# Mutations in a minibinder against an acyl-CoA thioester hydrolase

The target is an acyl-CoA thioester hydrolase from Actinomycetes. Its binding site consists mainly of a β-strand, with flanking loops and a nearby helix.

Target sequence: MDGETAYVPAGFSQELVVQWSDTDAAGHHHHTAIARFAEATEAAWMRALALPDYFGRAPRVRYEVDYLDRLFFGQSVRVTLRITHVGTSSLHFAFEVWALDDQGDPTVRAAAGKYVTVHASDATSSASPWPPLWRERLTAAADAPR

Starting sequence of the 90-residue minibinder: MEERLLRELEEAAEKAERALRAGRGTEVEFRIHDPESNRSHWIAVLFSNAPRGYRVRVMVDGRLVLSVVTSDVRAVVREMRRRVLEEIRR

Modelled complex:
Amino acid sequence: MDGETAYVPAGFSQELVVQWSDTDAAGHHHHTAIARFAEATEAAWMRALALPDYFGRAPRVRYEVDYLDRLFFGQSVRVTLRITHVGTSSLHFAFEVWALDDQGDPTVRAAAGKYVTVHASDATSSASPWPPLWRERLTAAADAPR
Amino acid sequence: MEERLLRELEEAAEKAERALRAGRGTEVEFRIHDPESNRSHWIAVLFSNAPRGYRVRVMVDGRLVLSVVTSDVRAVVREMRRRVLEEIRR
Repeated sequence: MDGETAYVPAGFSQELVVQWSDTDAAGHHHHTAIARFAEATEAAWMRALALPDYFGRAPRVRYEVDYLDRLFFGQSVRVTLRITHVGTSSLHFAFEVWALDDQGDPTVRAAAGKYVTVHASDATSSASPWPPLWRERLTAAADAPR
Repeated sequence: MEERLLRELEEAAEKAERALRAGRGTEVEFRIHDPESNRSHWIAVLFSNAPRGYRVRVMVDGRLVLSVVTSDVRAVVREMRRRVLEEIRR
């Protein structure tokens, strides 16, 4: 095992590639790219938890990110995502985005942040409690060993 | 709404001071609900270093409503709130 000594263990990770649409005219990543990476990783995680209906019923209500280094078109990144708190109607996430070299090893941390989603049964609802089965799976995912 | 918006912007500026002094750009986004229209709005505040200070950009529902360079991000909070409220009420 030669490649993962530099980043925090996560509840879920995936690799993505910086797309041309993620960059500005100078070839540096656009500020919206980091949010897209986090959302794609959240969706993948919820599918792995067998909660496919989550996406669309858990709008983001807060998002914070620190930009630590630049990313460029065509770079591979690893996104790590963990649930830091399961509330009655909310989920709190922390994430990091790491640039990878040609060997797949993390090189620099490009971004770190946190965000909150809330359960909404439809687009016009205020926050409502998570369904009991969802809460059970989300809590187990939050408690999983590193 | 107006008081919660002020609190959120003050907290964002406070977070940003630490990040900016460390040379890091930072961003805070949040949803705010307007009970008069029964509509929610997405507010984004982007902070970055610039050659002569700190750049602050504020967006409401993806539309840029403020872009300034300042030596003190906290001093801009009231203007941020004014521009956000103006846009929400348009």

The target strand runs from Val61 to Tyr67, alternating valines and tyrosines with the charged Arg62, Glu64 and Asp66. The binder's first strand pairs with it through backbone hydrogen bonds. Each candidate carries one mutation and is compared with the parent, the best design up to that point. All structures and binding effects described here are computed predictions, not experimental measurements.

## E29F

Binder Glu29, in the first strand, shares a backbone hydrogen bond with target Tyr63 and rests against it. With phenylalanine here, predicted affinity is much lower. No reliable pose emerges, possibly because the rigid ring crowds the tyrosine.

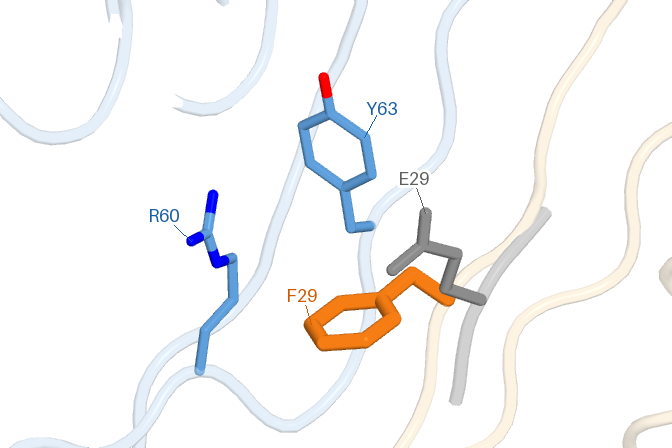
E29F, with the old side chain in gray, the new one in orange and target Arg60 and Tyr63 in blue. Only one of the repeated predictions is pictured each time, with dashes for its possible hydrogen bonds; the text counts only contacts that most of the models share.

## E29Y

The same glutamate, beside target Tyr63, becomes tyrosine. This candidate is predicted to bind worse. Its placement is uncertain, and the result suggests that an aromatic ring fits poorly here even with a polar hydroxyl.

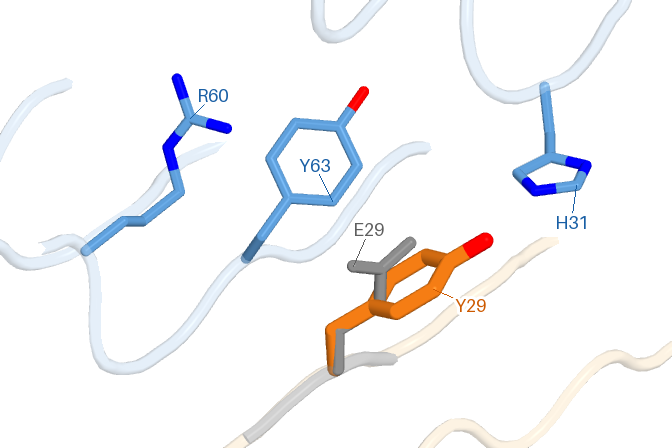
E29Y with target His31, Arg60 and Tyr63.

## T26I

Isoleucine replaces first-strand Thr26, which lies against target Asp66 and hydrogen-bonds to it and to the Val65 backbone. Predicted affinity is lower. The complex is poorly defined, plausibly because isoleucine keeps the branched shape but lacks the hydroxyl.

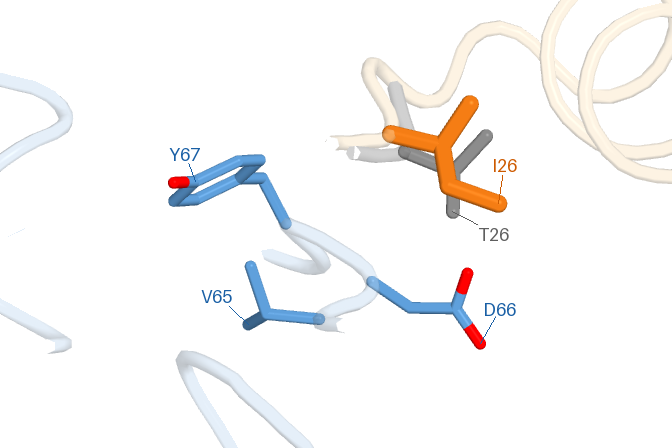
T26I beside target Val65, Asp66 and Tyr67.

## V28R

Binder Val28, midway along the pairing strand, touches target Glu64. Mutating it to arginine gives a candidate predicted to bind worse. No dependable pose supports a salt bridge with Glu64, and valine's compact, strand-favoring shape may matter more than complementary charge.

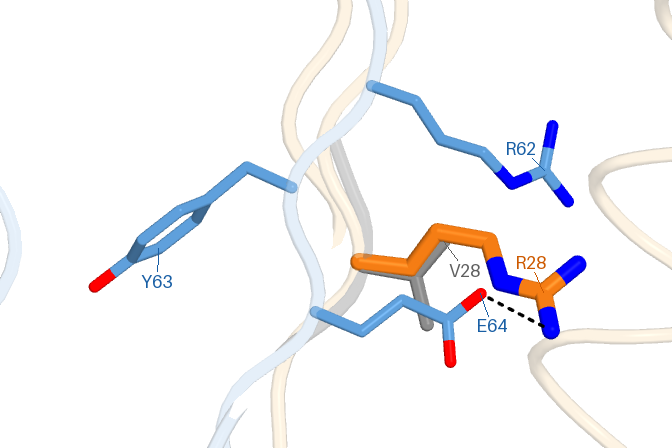
V28R with target Arg62, Tyr63 and Glu64.

## W42I

Trp42, on the binder's second strand, covers target Arg60, Val61 and Arg62. Isoleucine in its place lowers predicted affinity. The binder has no clear placement, probably because the smaller side chain cannot span the same surface.

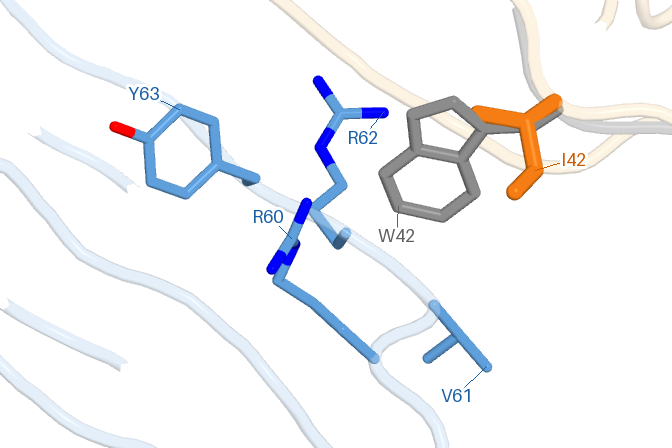
W42I near target Arg60, Val61, Arg62 and Tyr63.

## R31I

First-strand Arg31, which pairs with the backbone of target Val61 and packs against it, becomes isoleucine. The candidate is predicted to bind worse. It lacks a trustworthy pose, and the parent's contacts do not explain why, since isoleucine could in principle keep both interactions.

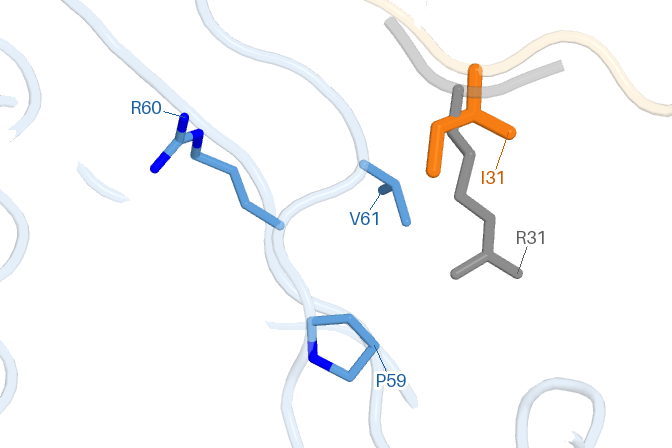
R31I with target Pro59, Arg60 and Val61.

## R4D

Arg4, in the binder's first helix, makes no persistent contact with the target. Reversing its charge with aspartate leaves predicted affinity about the same, and the mutation is not kept. Asp4 makes no lasting contact either, suggesting a peripheral position.

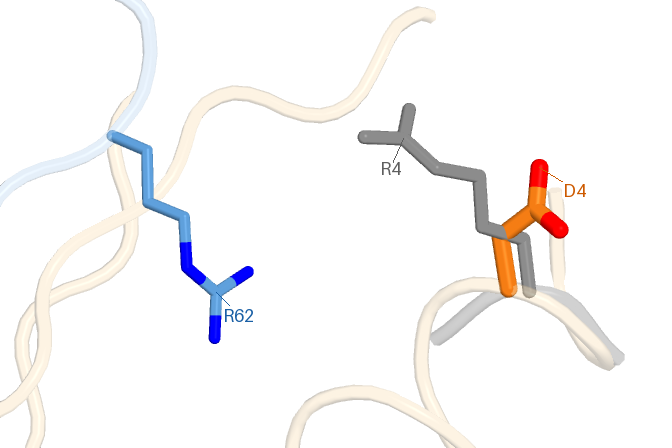
R4D and target Arg62.

## T26E

Glutamate replaces binder Thr26, the hydrogen-bond partner of target Val65 and Asp66. Predicted affinity is far lower. No convincing complex forms, and repulsion from the target's acidic Glu64 and Asp66 is a likely cause.

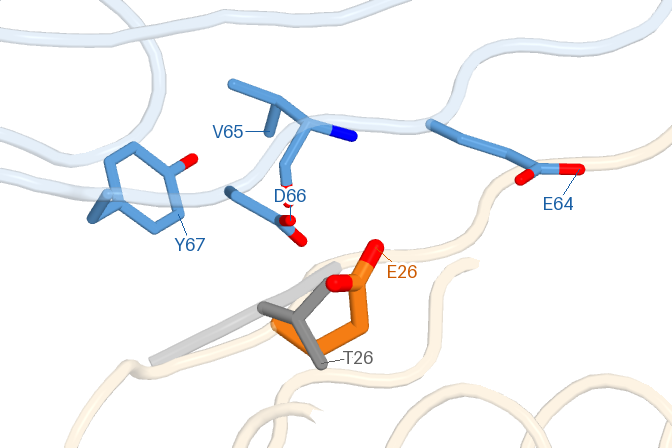
T26E laid onto the parent's pose, with target Glu64, Val65, Asp66 and Tyr67.

## F30D

First-strand Phe30 only grazes target Val61 and Arg62. With aspartate here, the binder is predicted to bind much worse. Its pose is unresolved, and such slight contacts hardly explain the loss. Phenylalanine may instead support the binder's own hydrophobic core.

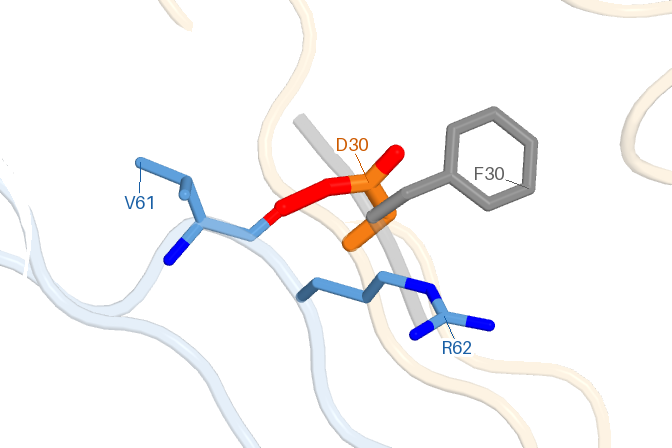
F30D near target Val61 and Arg62.

## E27P

First-strand Glu27 packs against target Tyr63, Val65 and Tyr67, pairs with the Val65 backbone and hydrogen-bonds to Tyr67. Proline here makes predicted affinity much lower. The candidate cannot be placed reliably, probably because proline lacks an amide hydrogen and distorts strand pairing.

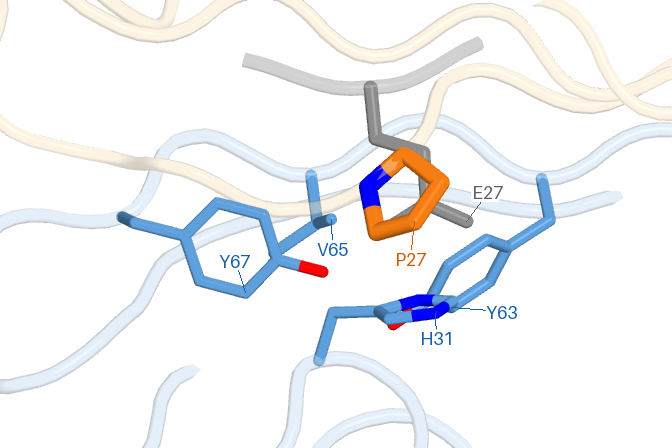
E27P laid onto the parent's pose, with target His31, Tyr63, Val65 and Tyr67.

## E27W

Binder Glu27, lying among target Tyr63, Val65 and Tyr67, now becomes tryptophan. This candidate is predicted to bind far worse. There is no well-defined pose. The indole may be too large for the space, and it cannot accept hydrogen bonds as a carboxylate does.

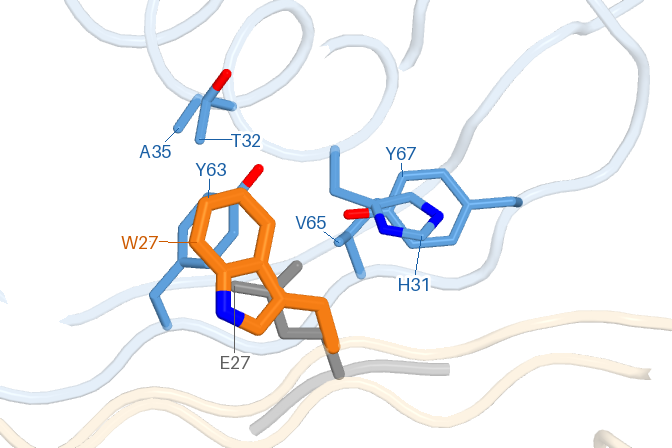
E27W with target His31, Thr32, Ala35, Tyr63, Val65 and Tyr67.

## K15G

From the binder's first helix, Lys15 lies against target Glu64 and forms a salt bridge with Asp66. Predicted affinity is lower when it becomes glycine. The binding mode is uncertain, likely because the positive charge is gone, and glycine may also loosen the helix.

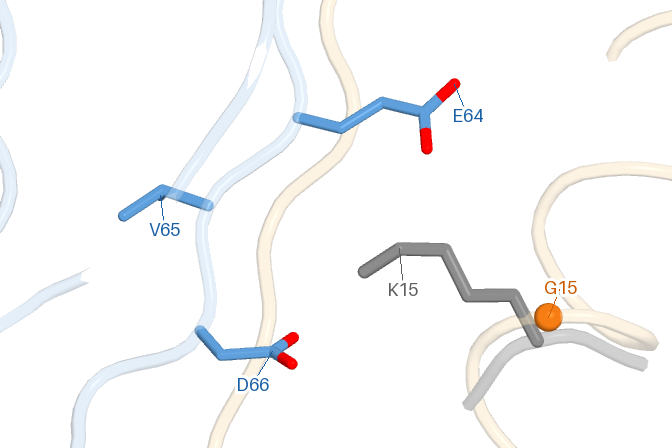
K15G opposite target Glu64, Val65 and Asp66.

## V28N

Asparagine replaces binder Val28, which contacts target Glu64. The result is a much lower predicted affinity. No credible pose appears. Like arginine, asparagine is polar and unbranched at the β-carbon, so it may support the strand less well than valine.

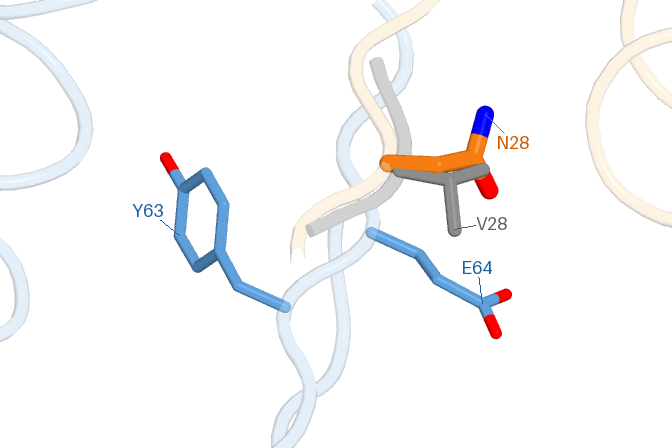
V28N beside target Tyr63 and Glu64.

## T26K

Binder Thr26, hydrogen-bonded to target Val65 and Asp66, becomes lysine. Predicted affinity is essentially unchanged, so the parent keeps threonine. Lys26 forms salt bridges with target Glu64 and Asp66, apparently offsetting the lost hydrogen bonds as neither isoleucine nor glutamate can.

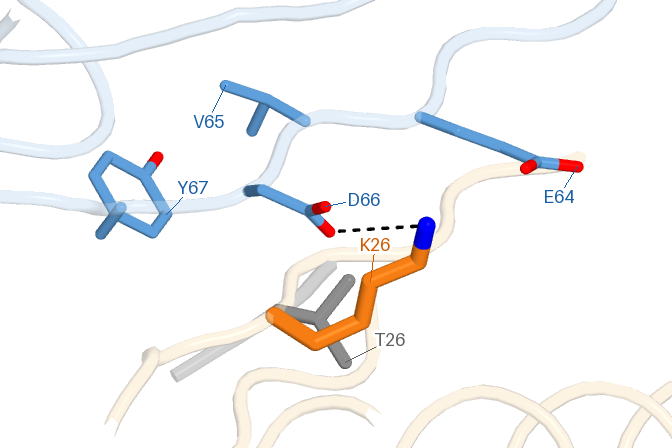
T26K with target Glu64, Val65, Asp66 and Tyr67.

## K15S

Serine replaces binder Lys15, which touches target Glu64 and pairs its charge with Asp66. The candidate is predicted to bind worse. As with glycine, its placement is unclear, pointing to the loss of the long, positive side chain as the shared cause.

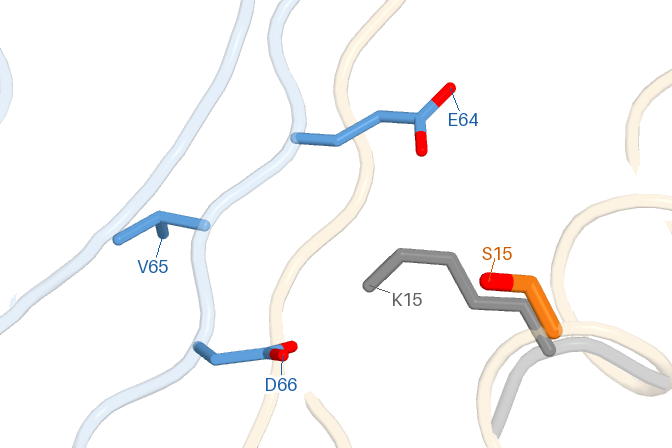
K15S opposite target Glu64, Val65 and Asp66.

## R24H

Arg24, in the loop before the binder's first strand, forms a salt bridge with target Asp66 and touches Leu68. With histidine here, predicted affinity is higher, and this candidate becomes the parent. His24 keeps the Leu68 contact but loses the salt bridge, so the contacts alone do not explain the gain. A compact ring may suit this loop better.

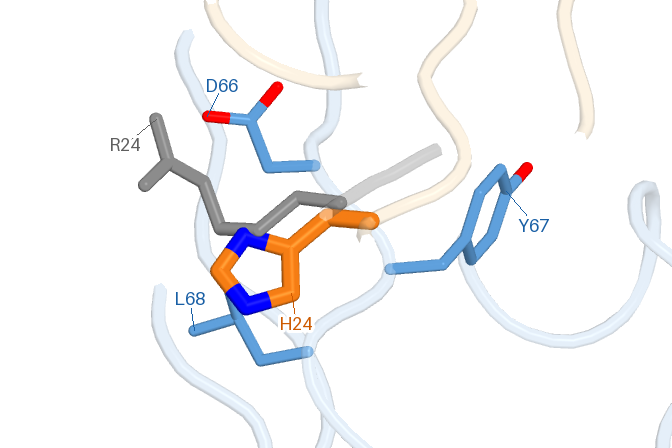
R24H near target Asp66, Tyr67 and Leu68.

## E29A

Binder Glu29, which pairs with and leans on target Tyr63, becomes alanine. The candidate is predicted to bind much better and becomes the parent, carrying R24H with it. Ala29 keeps the backbone hydrogen bond but no longer packs against Tyr63. Binder Trp42 now reaches that tyrosine, and Glu27 regains the contact it has with it in the starting design. The small side chain probably lets these neighbors settle closer.

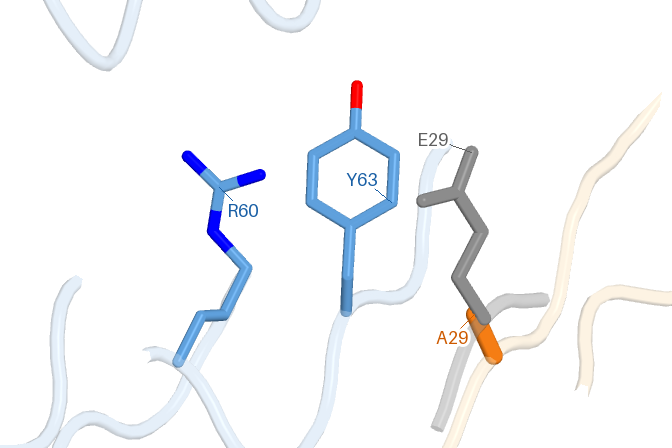
E29A with target Arg60 and Tyr63.

## G25S

Gly25 opens the binder's first strand and pairs with the backbone of target Tyr67. Serine here gives similar predicted affinity and is not carried forward. The hydrogen bond persists, and binder Ser25 and Leu46 both gain packing against Tyr67, while Glu27 loses its contact with target Tyr63. These changes may roughly cancel.

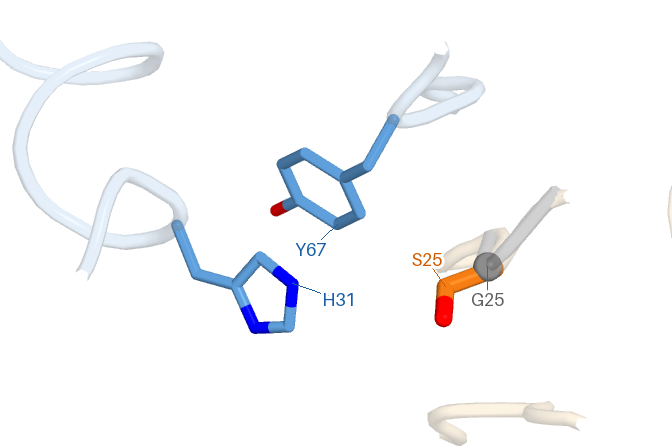
G25S with target His31 and Tyr67.

## A29F

Phenylalanine replaces binder Ala29, whose only target contact is the backbone hydrogen bond with Tyr63. Predicted affinity is far lower, and alanine stays. Phe29 keeps that bond and packs against Tyr63, but binder Glu27 and Trp42 lose the tyrosine, and Trp42 also loses target Arg62. Binder Glu11 gains a salt bridge with Arg62, and Glu27 meets target His31. The ring seems to displace more useful packing than it supplies, consistent with the earlier aromatic mutations here.

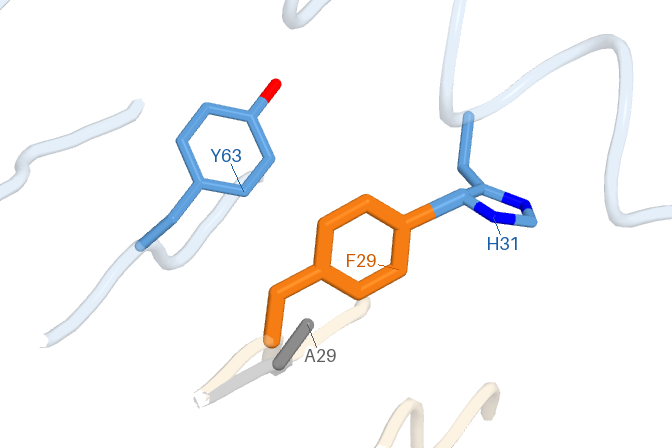
A29F with the parent laid onto the new pose, beside target His31 and Tyr63.

## What the target wants from a binder

The best design overall carries R24H and E29A. It is predicted to bind much better than the starting design, and its interface is modelled with confidence.

Final sequence: MEERLLRELEEAAEKAERALRAGHGTEVAFRIHDPESNRSHWIAVLFSNAPRGYRVRVMVDGRLVLSVVTSDVRAVVREMRRRVLEEIRR

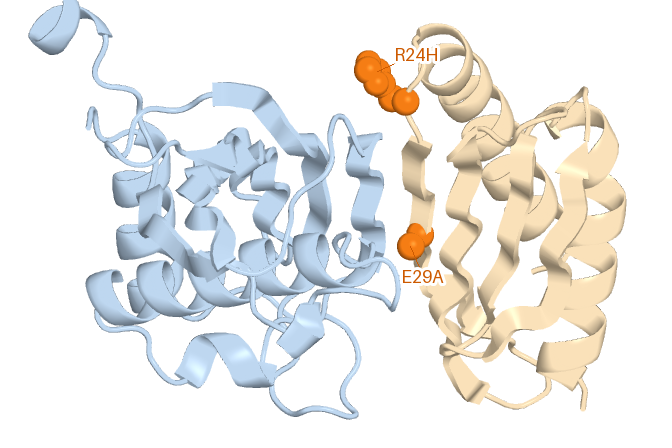
The final complex, with the target in pale blue, the binder in pale orange and the side chains from R24H and E29A as orange spheres.

The predictions favor an unbroken binder strand whose positions 25, 27, 29 and 31 pair with the backbone of target Tyr67, Val65, Tyr63 and Val61, respectively. Position 29 does best with a small side chain, alanine, which appears to leave target Tyr63 open to binder Glu27 and the broad ring of Trp42. Position 25 accepts glycine or serine, while valine, phenylalanine and arginine remain preferred at 28, 30 and 31.

Near the target's acidic Glu64 and Asp66, the models favor lysine at binder position 15 and a hydrogen-bonding or positive side chain, threonine or lysine, at 26. Not every salt bridge is needed, since histidine at 24, against target Leu68, fares better than arginine. Binder Glu8 also pairs with target Arg62, and binder Leu46 touches target His31, though neither position is tested by mutation.

The predictions disfavor aromatic rings at binder position 29, proline or tryptophan at 27, acidic or nonpolar side chains at 26, polar replacements at 28 and 30, isoleucine at 31, and smaller residues at 15 and 42.